Client: An isoleucine sits in a glycine-rich loop of my target, adenosylcobinamide-phosphate guanylyltransferase from Eubacteriales, and a 93-residue minibinder is modelled against it.

The target sequence is: MTVLIIGGAYQGKRKVAENLYADLPRIENLHEIVRKMLKEDKDPLSLADTLCGHVITCDEIGCGIVPIDRADENWRETVGRLCCALAQKADAVVRVIAGVPQFIKGEQP

The starting binder is: SRIERLLEELRGLVEELKGRKRKAEAGEGSFQEAVKPYIKAEDLAAILNGEIKEEYKRNPSAEPYYLEAKALFDEAKTLIFEIVKILKARAAQ

Structure prediction before any mutation:
Amino acid sequence: MTVLIIGGAYQGKRKVAENLYADLPRIENLHEIVRKMLKEDKDPLSLADTLCGHVITCDEIGCGIVPIDRADENWRETVGRLCCALAQKADAVVRVIAGVPQFIKGEQP
Amino acid sequence: SRIERLLEELRGLVEELKGRKRKAEAGEGSFQEAVKPYIKAEDLAAILNGEIKEEYKRNPSAEPYYLEAKALFDEAKTLIFEIVKILKARAAQ
Repeated sequence: MTVLIIGGAYQGKRKVAENLYADLPRIENLHEIVRKMLKEDKDPLSLADTLCGHVITCDEIGCGIVPIDRADENWRETVGRLCCALAQKADAVVRVIAGVPQFIKGEQP
Repeated sequence: SRIERLLEELRGLVEELKGRKRKAEAGEGSFQEAVKPYIKAEDLAAILNGEIKEEYKRNPSAEPYYLEAKALFDEAKTLIFEIVKILKARAAQ
């Protein structure tokens, strides 16, 4: 079972993962893993199969207002593409706003 | 300008969220009602962020737009969290 949990920074994604998917292994902050891989000249899209069977949390990069001098369009685009690929494979996609899960794909367990 | 028009729209959404908070404080309203103006503010903030970044490349005097947009969206985030806190407190009674 593969679950993708998205939302802006500090929206409560980790707690939602803990409350709803305690039985799944967890990969947290996929957006930072992508940032690290890009700095190492690795391809984050190669992770798609490895991420299956997990509950995965990822910030929606570009949600809201980002500092002008800190924007990284390549990073943001790459996170977006990876999350789209995962959403196609995932059994559930959950968006968290202020700690409240909203199911985009799949049903609340 | 387009940025100024979008900022006015974002300000309107923040005022709508304040109204949703007052409604929640009065024992009314729901998350589904309050989340709608928040999602609109979120989408608008993303559009503004892109528009302001492009303007800043051509005109560094665009920084005040960024600061206002950031303040407005930070307020929207605060409001939706406060509304949820009020609604959860009601459900626990």

How do they meet?

Consultant: All structures and outcomes here are computed predictions, and none is a measurement. That isoleucine, Ile65, belongs to a target loop spanning Gly62 to Ile68. The binder's second and third helices cover this loop and a largely hydrophobic target patch around Ile97, Ala98 and Val100. Each round starts from the best design so far, the reference, and is compared with it.

Client: Round one changes binder Val35 to Tyr, in helix 2, where the valine rests on target Ile97. What happens?

Consultant: The replacement is predicted to be strongly deleterious. No reliable binding arrangement emerges, so there are no new contacts to read. An aromatic ring may be too large for the valine's space.

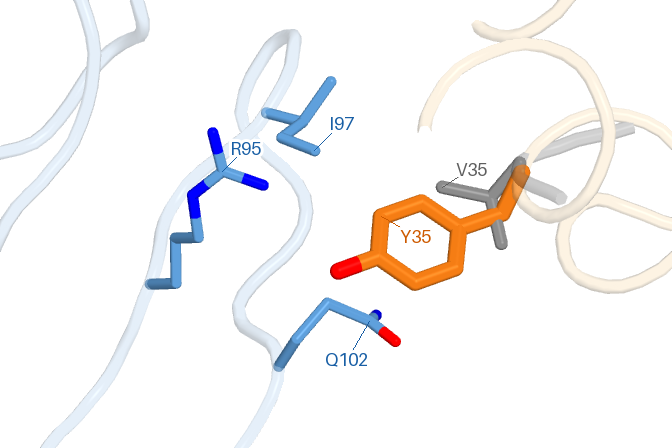
Binder Val35 to Tyr, with the old side chain gray, the new one orange, and target Arg95, Ile97 and Gln102 blue. Dashes in these pictures mark polar contacts in a single prediction; only those that persist from model to model count as bonds in the text.

Client: What about Ala45 to Pro? This helix 2 alanine lies against target Gly64 and Ile65.

Consultant: It underperforms badly in silico, and the binder cannot be placed with confidence. Proline lacks the amide hydrogen that a helix uses for backbone bonding, so it probably distorts helix 2.

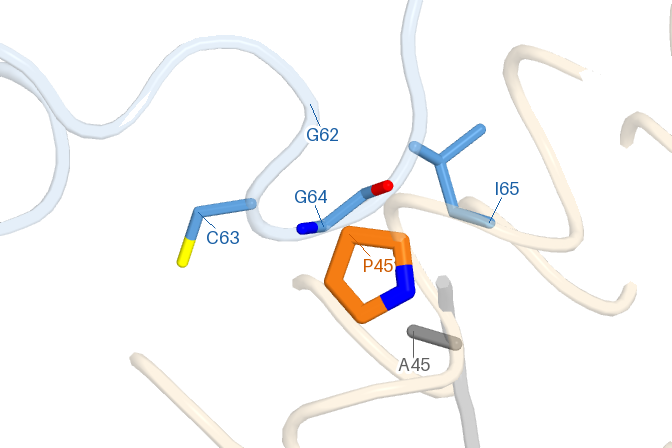
Binder Ala45 to Pro, laid onto the earlier design's pose, beside target Gly62 through Ile65.

Client: Glu42 in helix 2 touches target Cys63 and forms a salt bridge with Arg95, but sits near the target's similarly charged Glu60. How does Glu42 to Tyr fare?

Consultant: It is predicted to be deleterious. The tyrosine hydrogen-bonds to Glu60 and contacts Cys63, but the salt bridge disappears, and binder Phe31 leaves target Ile97. Losing the charge pair may cost more than relieving the repulsion gains.

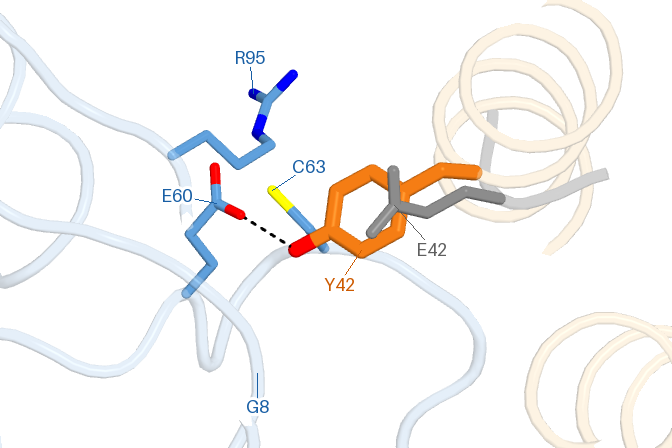
Binder Glu42 to Tyr among target Glu60, Cys63 and Arg95.

Client: In helix 3, Ala69 touches target Ile65. What does Ala69 to Tyr do?

Consultant: It is predicted to be highly deleterious, leaving no trustworthy model of the complex. The ring plausibly crowds a spot where a methyl group fits.

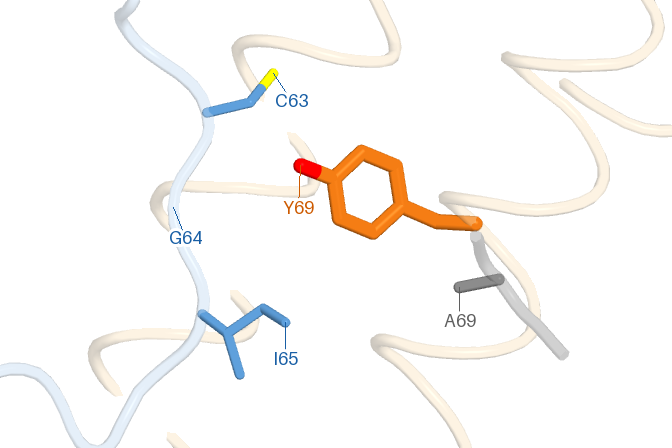
Binder Ala69 to Tyr near target Cys63, Gly64 and Ile65.

Client: Round five is Tyr66 to Leu, also in helix 3. The tyrosine spans target Ile65, Pro67 and Ile68.

Consultant: That underperforms in silico. Leucine keeps both isoleucines but misses Pro67, and binder Ala45 loses target Gly64, although binder Lys53 gains target Val66. The broader ring probably covers this loop better.

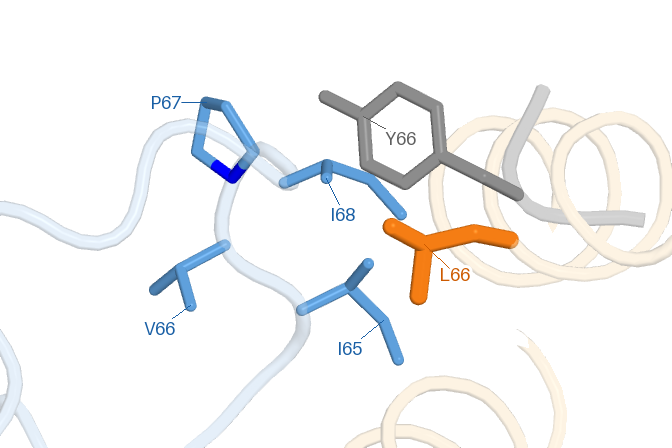
Binder Tyr66 to Leu beside target Ile65 through Ile68.

Client: And binder Ala45 to Phe, at the methyl group facing target Gly64 and Ile65?

Consultant: It is predicted to be deleterious. The binder shifts, the phenylalanine finds no stable partner, and binder Asn49 loses its hydrogen bond to the backbone of target Val66. I infer that the helix lies too close to the loop to admit a ring.

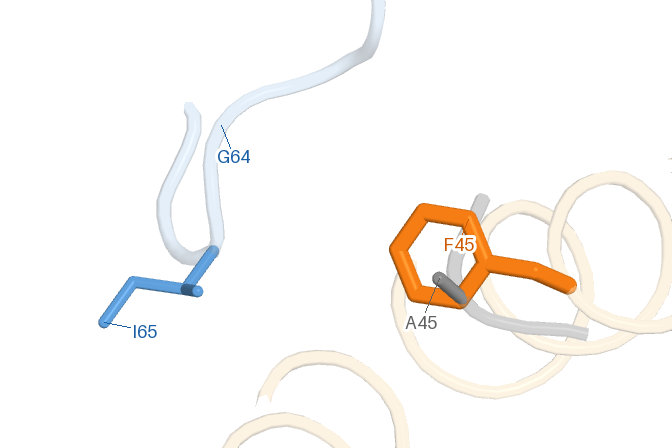
Binder Ala45 to Phe with target Gly64 and Ile65.

Client: Round seven pairs Lys23 to Ala in helix 1 with Lys53 to Tyr in helix 2. Lys23 has no lasting target contact, while Lys53 grazes target Ile68, Ala71 and Glu73.

Consultant: The pair is predicted to be neutral, so the starting design remains the reference. Ala23 makes no steady contact either. Tyr53 settles on Ile68, and binder Phe73 picks up target Ile65, but these additions bring no evident net gain.

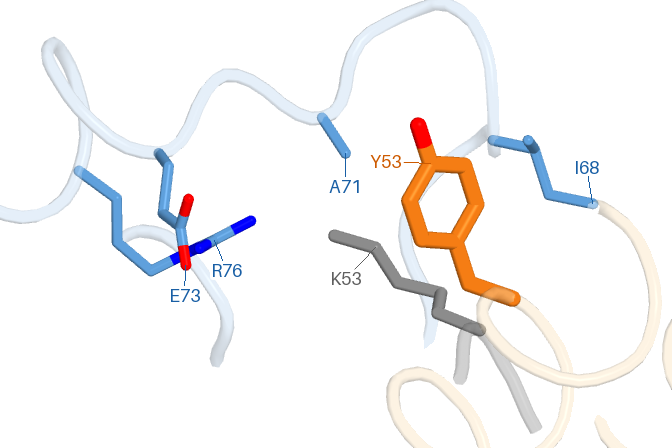
Binder Lys53 to Tyr near target Ile68, Ala71 and Glu73.

Client: Next come Asn49 to Ser in helix 2 and Lys77 to Asn in helix 3. Asn49 touches target Ile65 and bonds to the Val66 backbone, and Lys77 just brushes target Gln11.

Consultant: Together they outperform in silico and become the reference. Ser49 keeps both interactions, while Asn77 hydrogen-bonds to Gln11. Binder Ala46 gains a bond to target Gly64, backbone to backbone, and binder Lys53 bonds to the backbone of target Pro67, which binder Tyr66 stops touching. Shorter side chains may let the helices sit closer, but neither replacement can be credited alone.

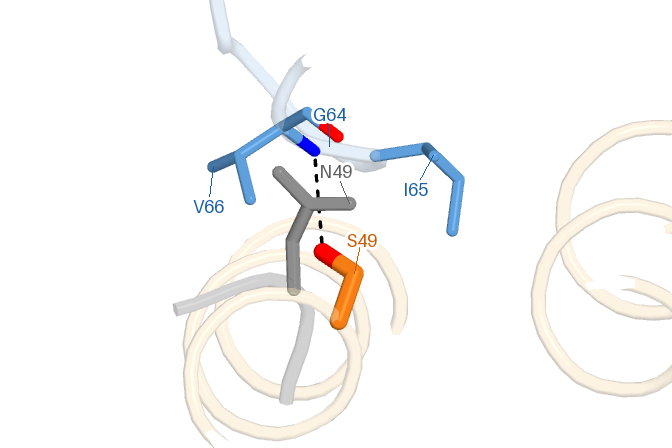
Binder Asn49 to Ser beside target Gly64, Ile65 and Val66.

Client: Besides that bond, binder Lys53 now has contact with target Ile68 and a salt bridge to target Glu73. Phe81, in helix 3, lies on target Gln11 and Ala98. What about Lys53 to Met with Phe81 to Ala?

Consultant: The combination is predicted to be deleterious. Methionine touches target Val66 and Ala71 but gives up lysine's polar interactions, and alanine scarcely reaches Ala98. Either loss could be responsible.

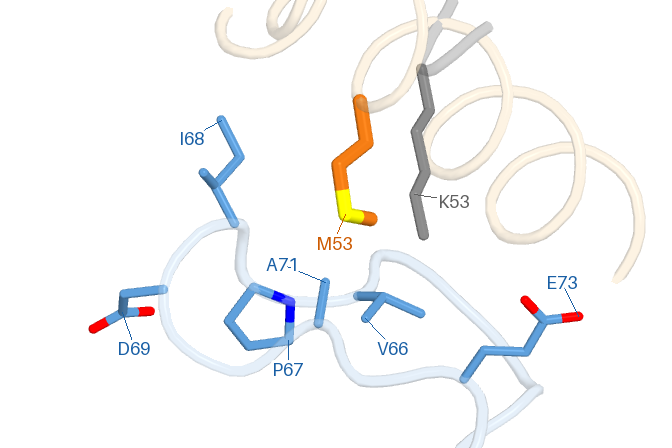
Binder Lys53 to Met near target Val66, Pro67, Ile68, Ala71 and Glu73.

Client: Suppose the only replacement is binder Lys53 to Arg, starting from those same contacts with target Pro67, Ile68 and Glu73.

Consultant: It is predicted to be beneficial and joins Ser49 and Asn77 in the reference. Arginine bonds to the backbone of target Val66 and leans on Ala71. The salt bridge goes, as do binder Tyr56's contact with Ile68 and binder Tyr66's bond to Val66. The guanidinium group may suit the loop's backbone better, though the contacts alone do not explain the gain.

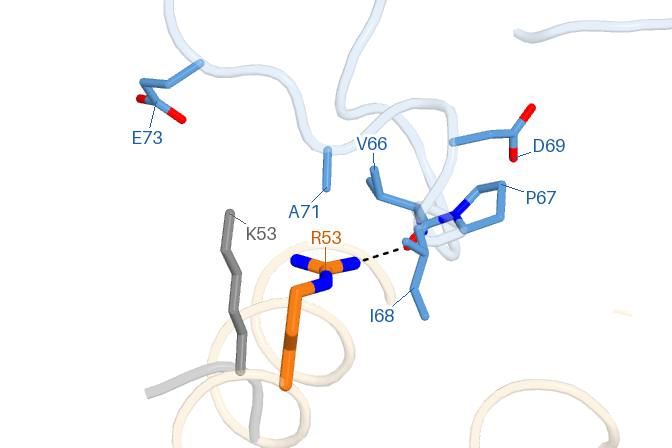
Binder Lys53 to Arg near target Val66, Pro67, Ile68, Ala71 and Glu73.

Client: Phe31 in helix 2 covers target Ile97, Val100 and Gln102. How does Phe31 to Trp compare?

Consultant: It underperforms the reference in silico. Tryptophan retains the two hydrophobic partners but loses Gln102, suggesting that the larger ring fits these strands less well.

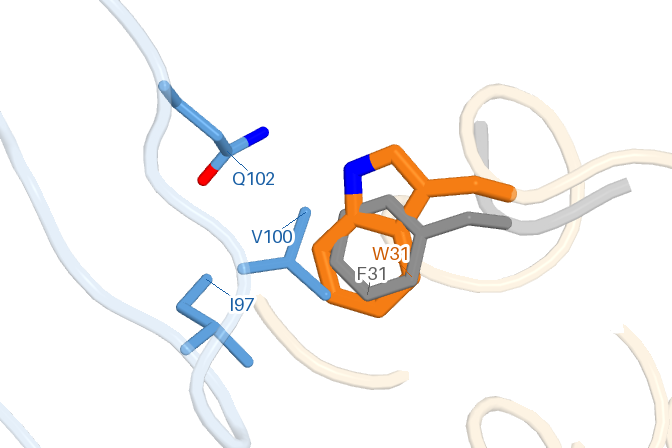
Binder Phe31 to Trp with target Ile97, Val100 and Gln102.

Client: Round twelve changes Phe73 to Tyr in helix 3, where the ring lies over target Gly64 and Ile65.

Consultant: That is predicted to be strongly deleterious. Both contacts persist and others appear nearby, so the contacts do not account for it. One possibility is that the hydroxyl becomes buried without a hydrogen-bonding partner.

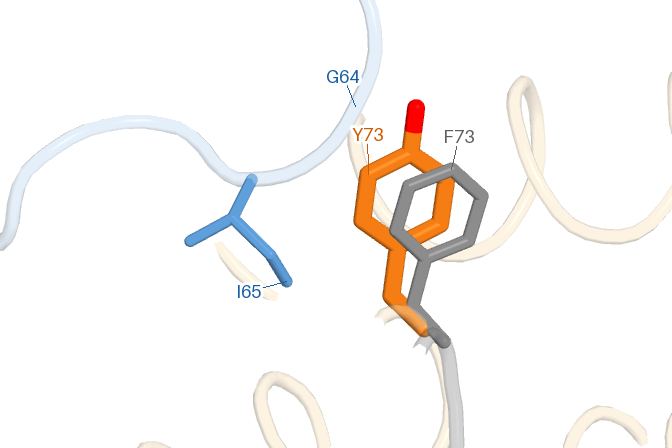
Binder Phe73 to Tyr beside target Gly64 and Ile65.

Client: And binder Phe73 to Ile, over the same two target residues?

Consultant: It also underperforms by a wide margin in silico. Isoleucine touches only Ile65, and binder Glu42 and Ala46 lose their backbone hydrogen bonds to Gly64. Taken with the tyrosine result, this suggests that the glycine is best covered by a flat, wholly nonpolar ring.

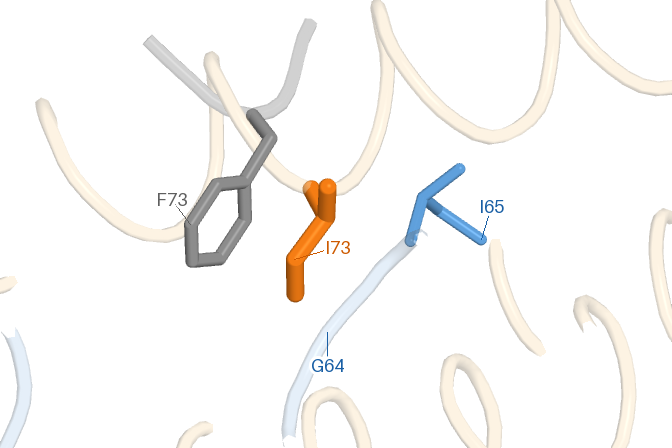
Binder Phe73 to Ile beside target Gly64 and Ile65.

Client: Binder Ala45 still rests on target Gly64 and Ile65. What does Ala45 to Gly do?

Consultant: It outperforms in silico and is carried into the reference. Glycine makes only glancing contact with those residues. Although it usually destabilizes a helix, removing the methyl may ease a tight approach between backbones, which also fits the proline and phenylalanine results.

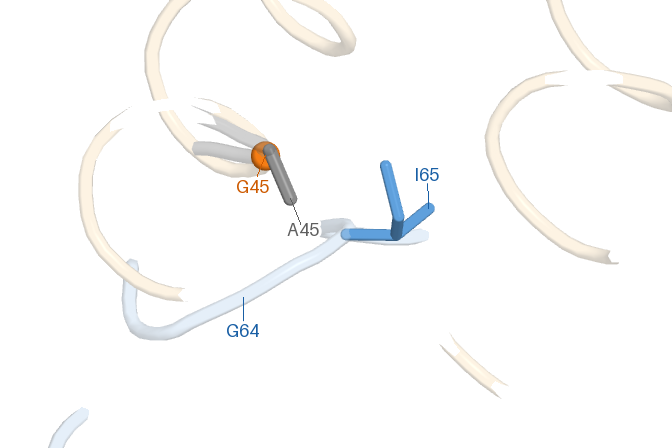
Binder Ala45 to Gly opposite target Gly64 and Ile65.

Client: What about binder Phe81 to Met, replacing the ring on target Gln11 and Ala98?

Consultant: The replacement is predicted to be severely deleterious. Methionine only skims target Tyr10, Gln11 and Ala98, and binder Arg53 and Asn77 lose their hydrogen bonds to the target. A rigid ring probably fills this spot better than a flexible chain. The earlier alanine is consistent with that, though it comes paired with another replacement.

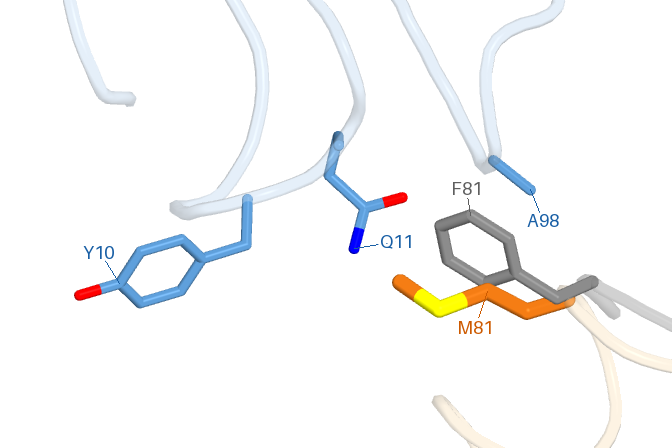
Binder Phe81 to Met near target Tyr10, Gln11 and Ala98.

Client: How does binder Glu42 to Tyr fare in this reference? The glutamate touches target Cys63, pairs with Arg95 and bonds through its backbone to Gly64.

Consultant: Again it underperforms in silico. Tyrosine keeps Cys63 and the backbone bond, hydrogen-bonds to target Glu60 and lies against Arg95, while binder Arg53 and Asn77 lose their bonds to the target. The salt bridge vanishes in both rounds with this replacement, making it a likely cause.

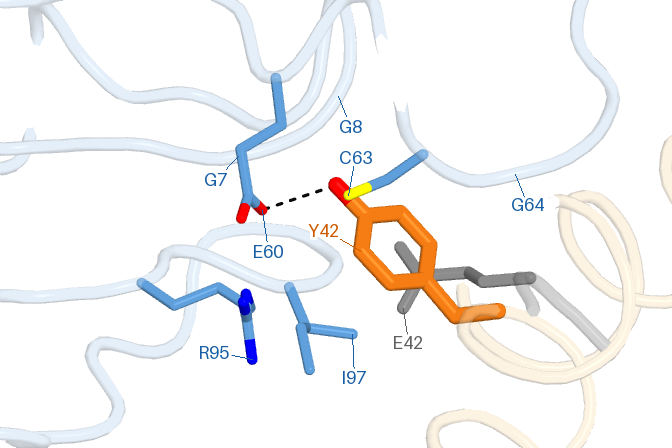
Binder Glu42 to Tyr among target Glu60, Cys63, Gly64 and Arg95.

Client: Which design comes out best overall?

Consultant: The one combining Ala45 to Gly, Asn49 to Ser, Lys53 to Arg and Lys77 to Asn. It far outperforms the start in silico, and its interface is predicted with confidence.

Its sequence is: SRIERLLEELRGLVEELKGRKRKAEAGEGSFQEAVKPYIKAEDLGAILSGEIREEYKRNPSAEPYYLEAKALFDEANTLIFEIVKILKARAAQ

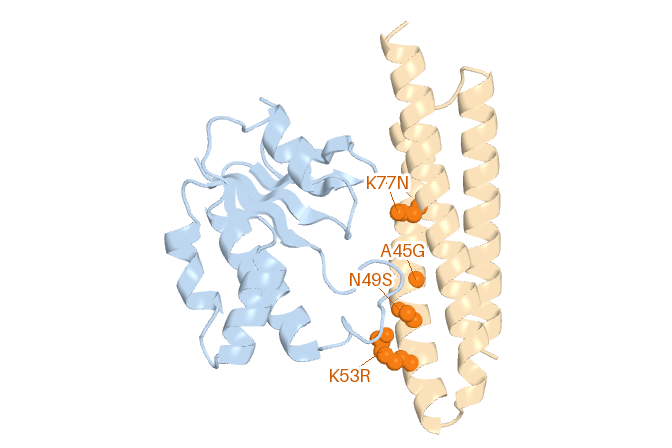
The whole final complex, with the target pale blue, the binder pale orange and side chains that differ from the start as orange spheres.

Client: So what does this target want from a binder?

Consultant: The predictions favor a helix lying close along the target loop. Binder Glu42 and Ala46 bond through their backbones to target Gly64, with glycine favored at binder position 45. Binder Ser49 and Arg53 hydrogen-bond to the backbone of target Val66, and binder Asn77 to target Gln11, although the serine and asparagine are supported only as a pair. Glutamate at 42 also complements target Arg95.

Aromatic side chains are favored around these bonds: binder Phe73 over target Gly64 and Ile65, binder Tyr66 on Ile65, binder Phe81 on target Gln11 and Ala98, and binder Phe31 on the strands. Binder Val35, Tyr38 and Ile39 surround target Ile97, while binder Ile80 and Val84 cover target Ala98 and Val100.

On the binder, the predictions argue against large rings at 35, 45 and 69, proline at 45, and trading the charge at 42 for tyrosine. They also disfavor seemingly conservative replacements of the phenylalanines: tryptophan at 31, tyrosine or isoleucine at 73, and methionine at 81.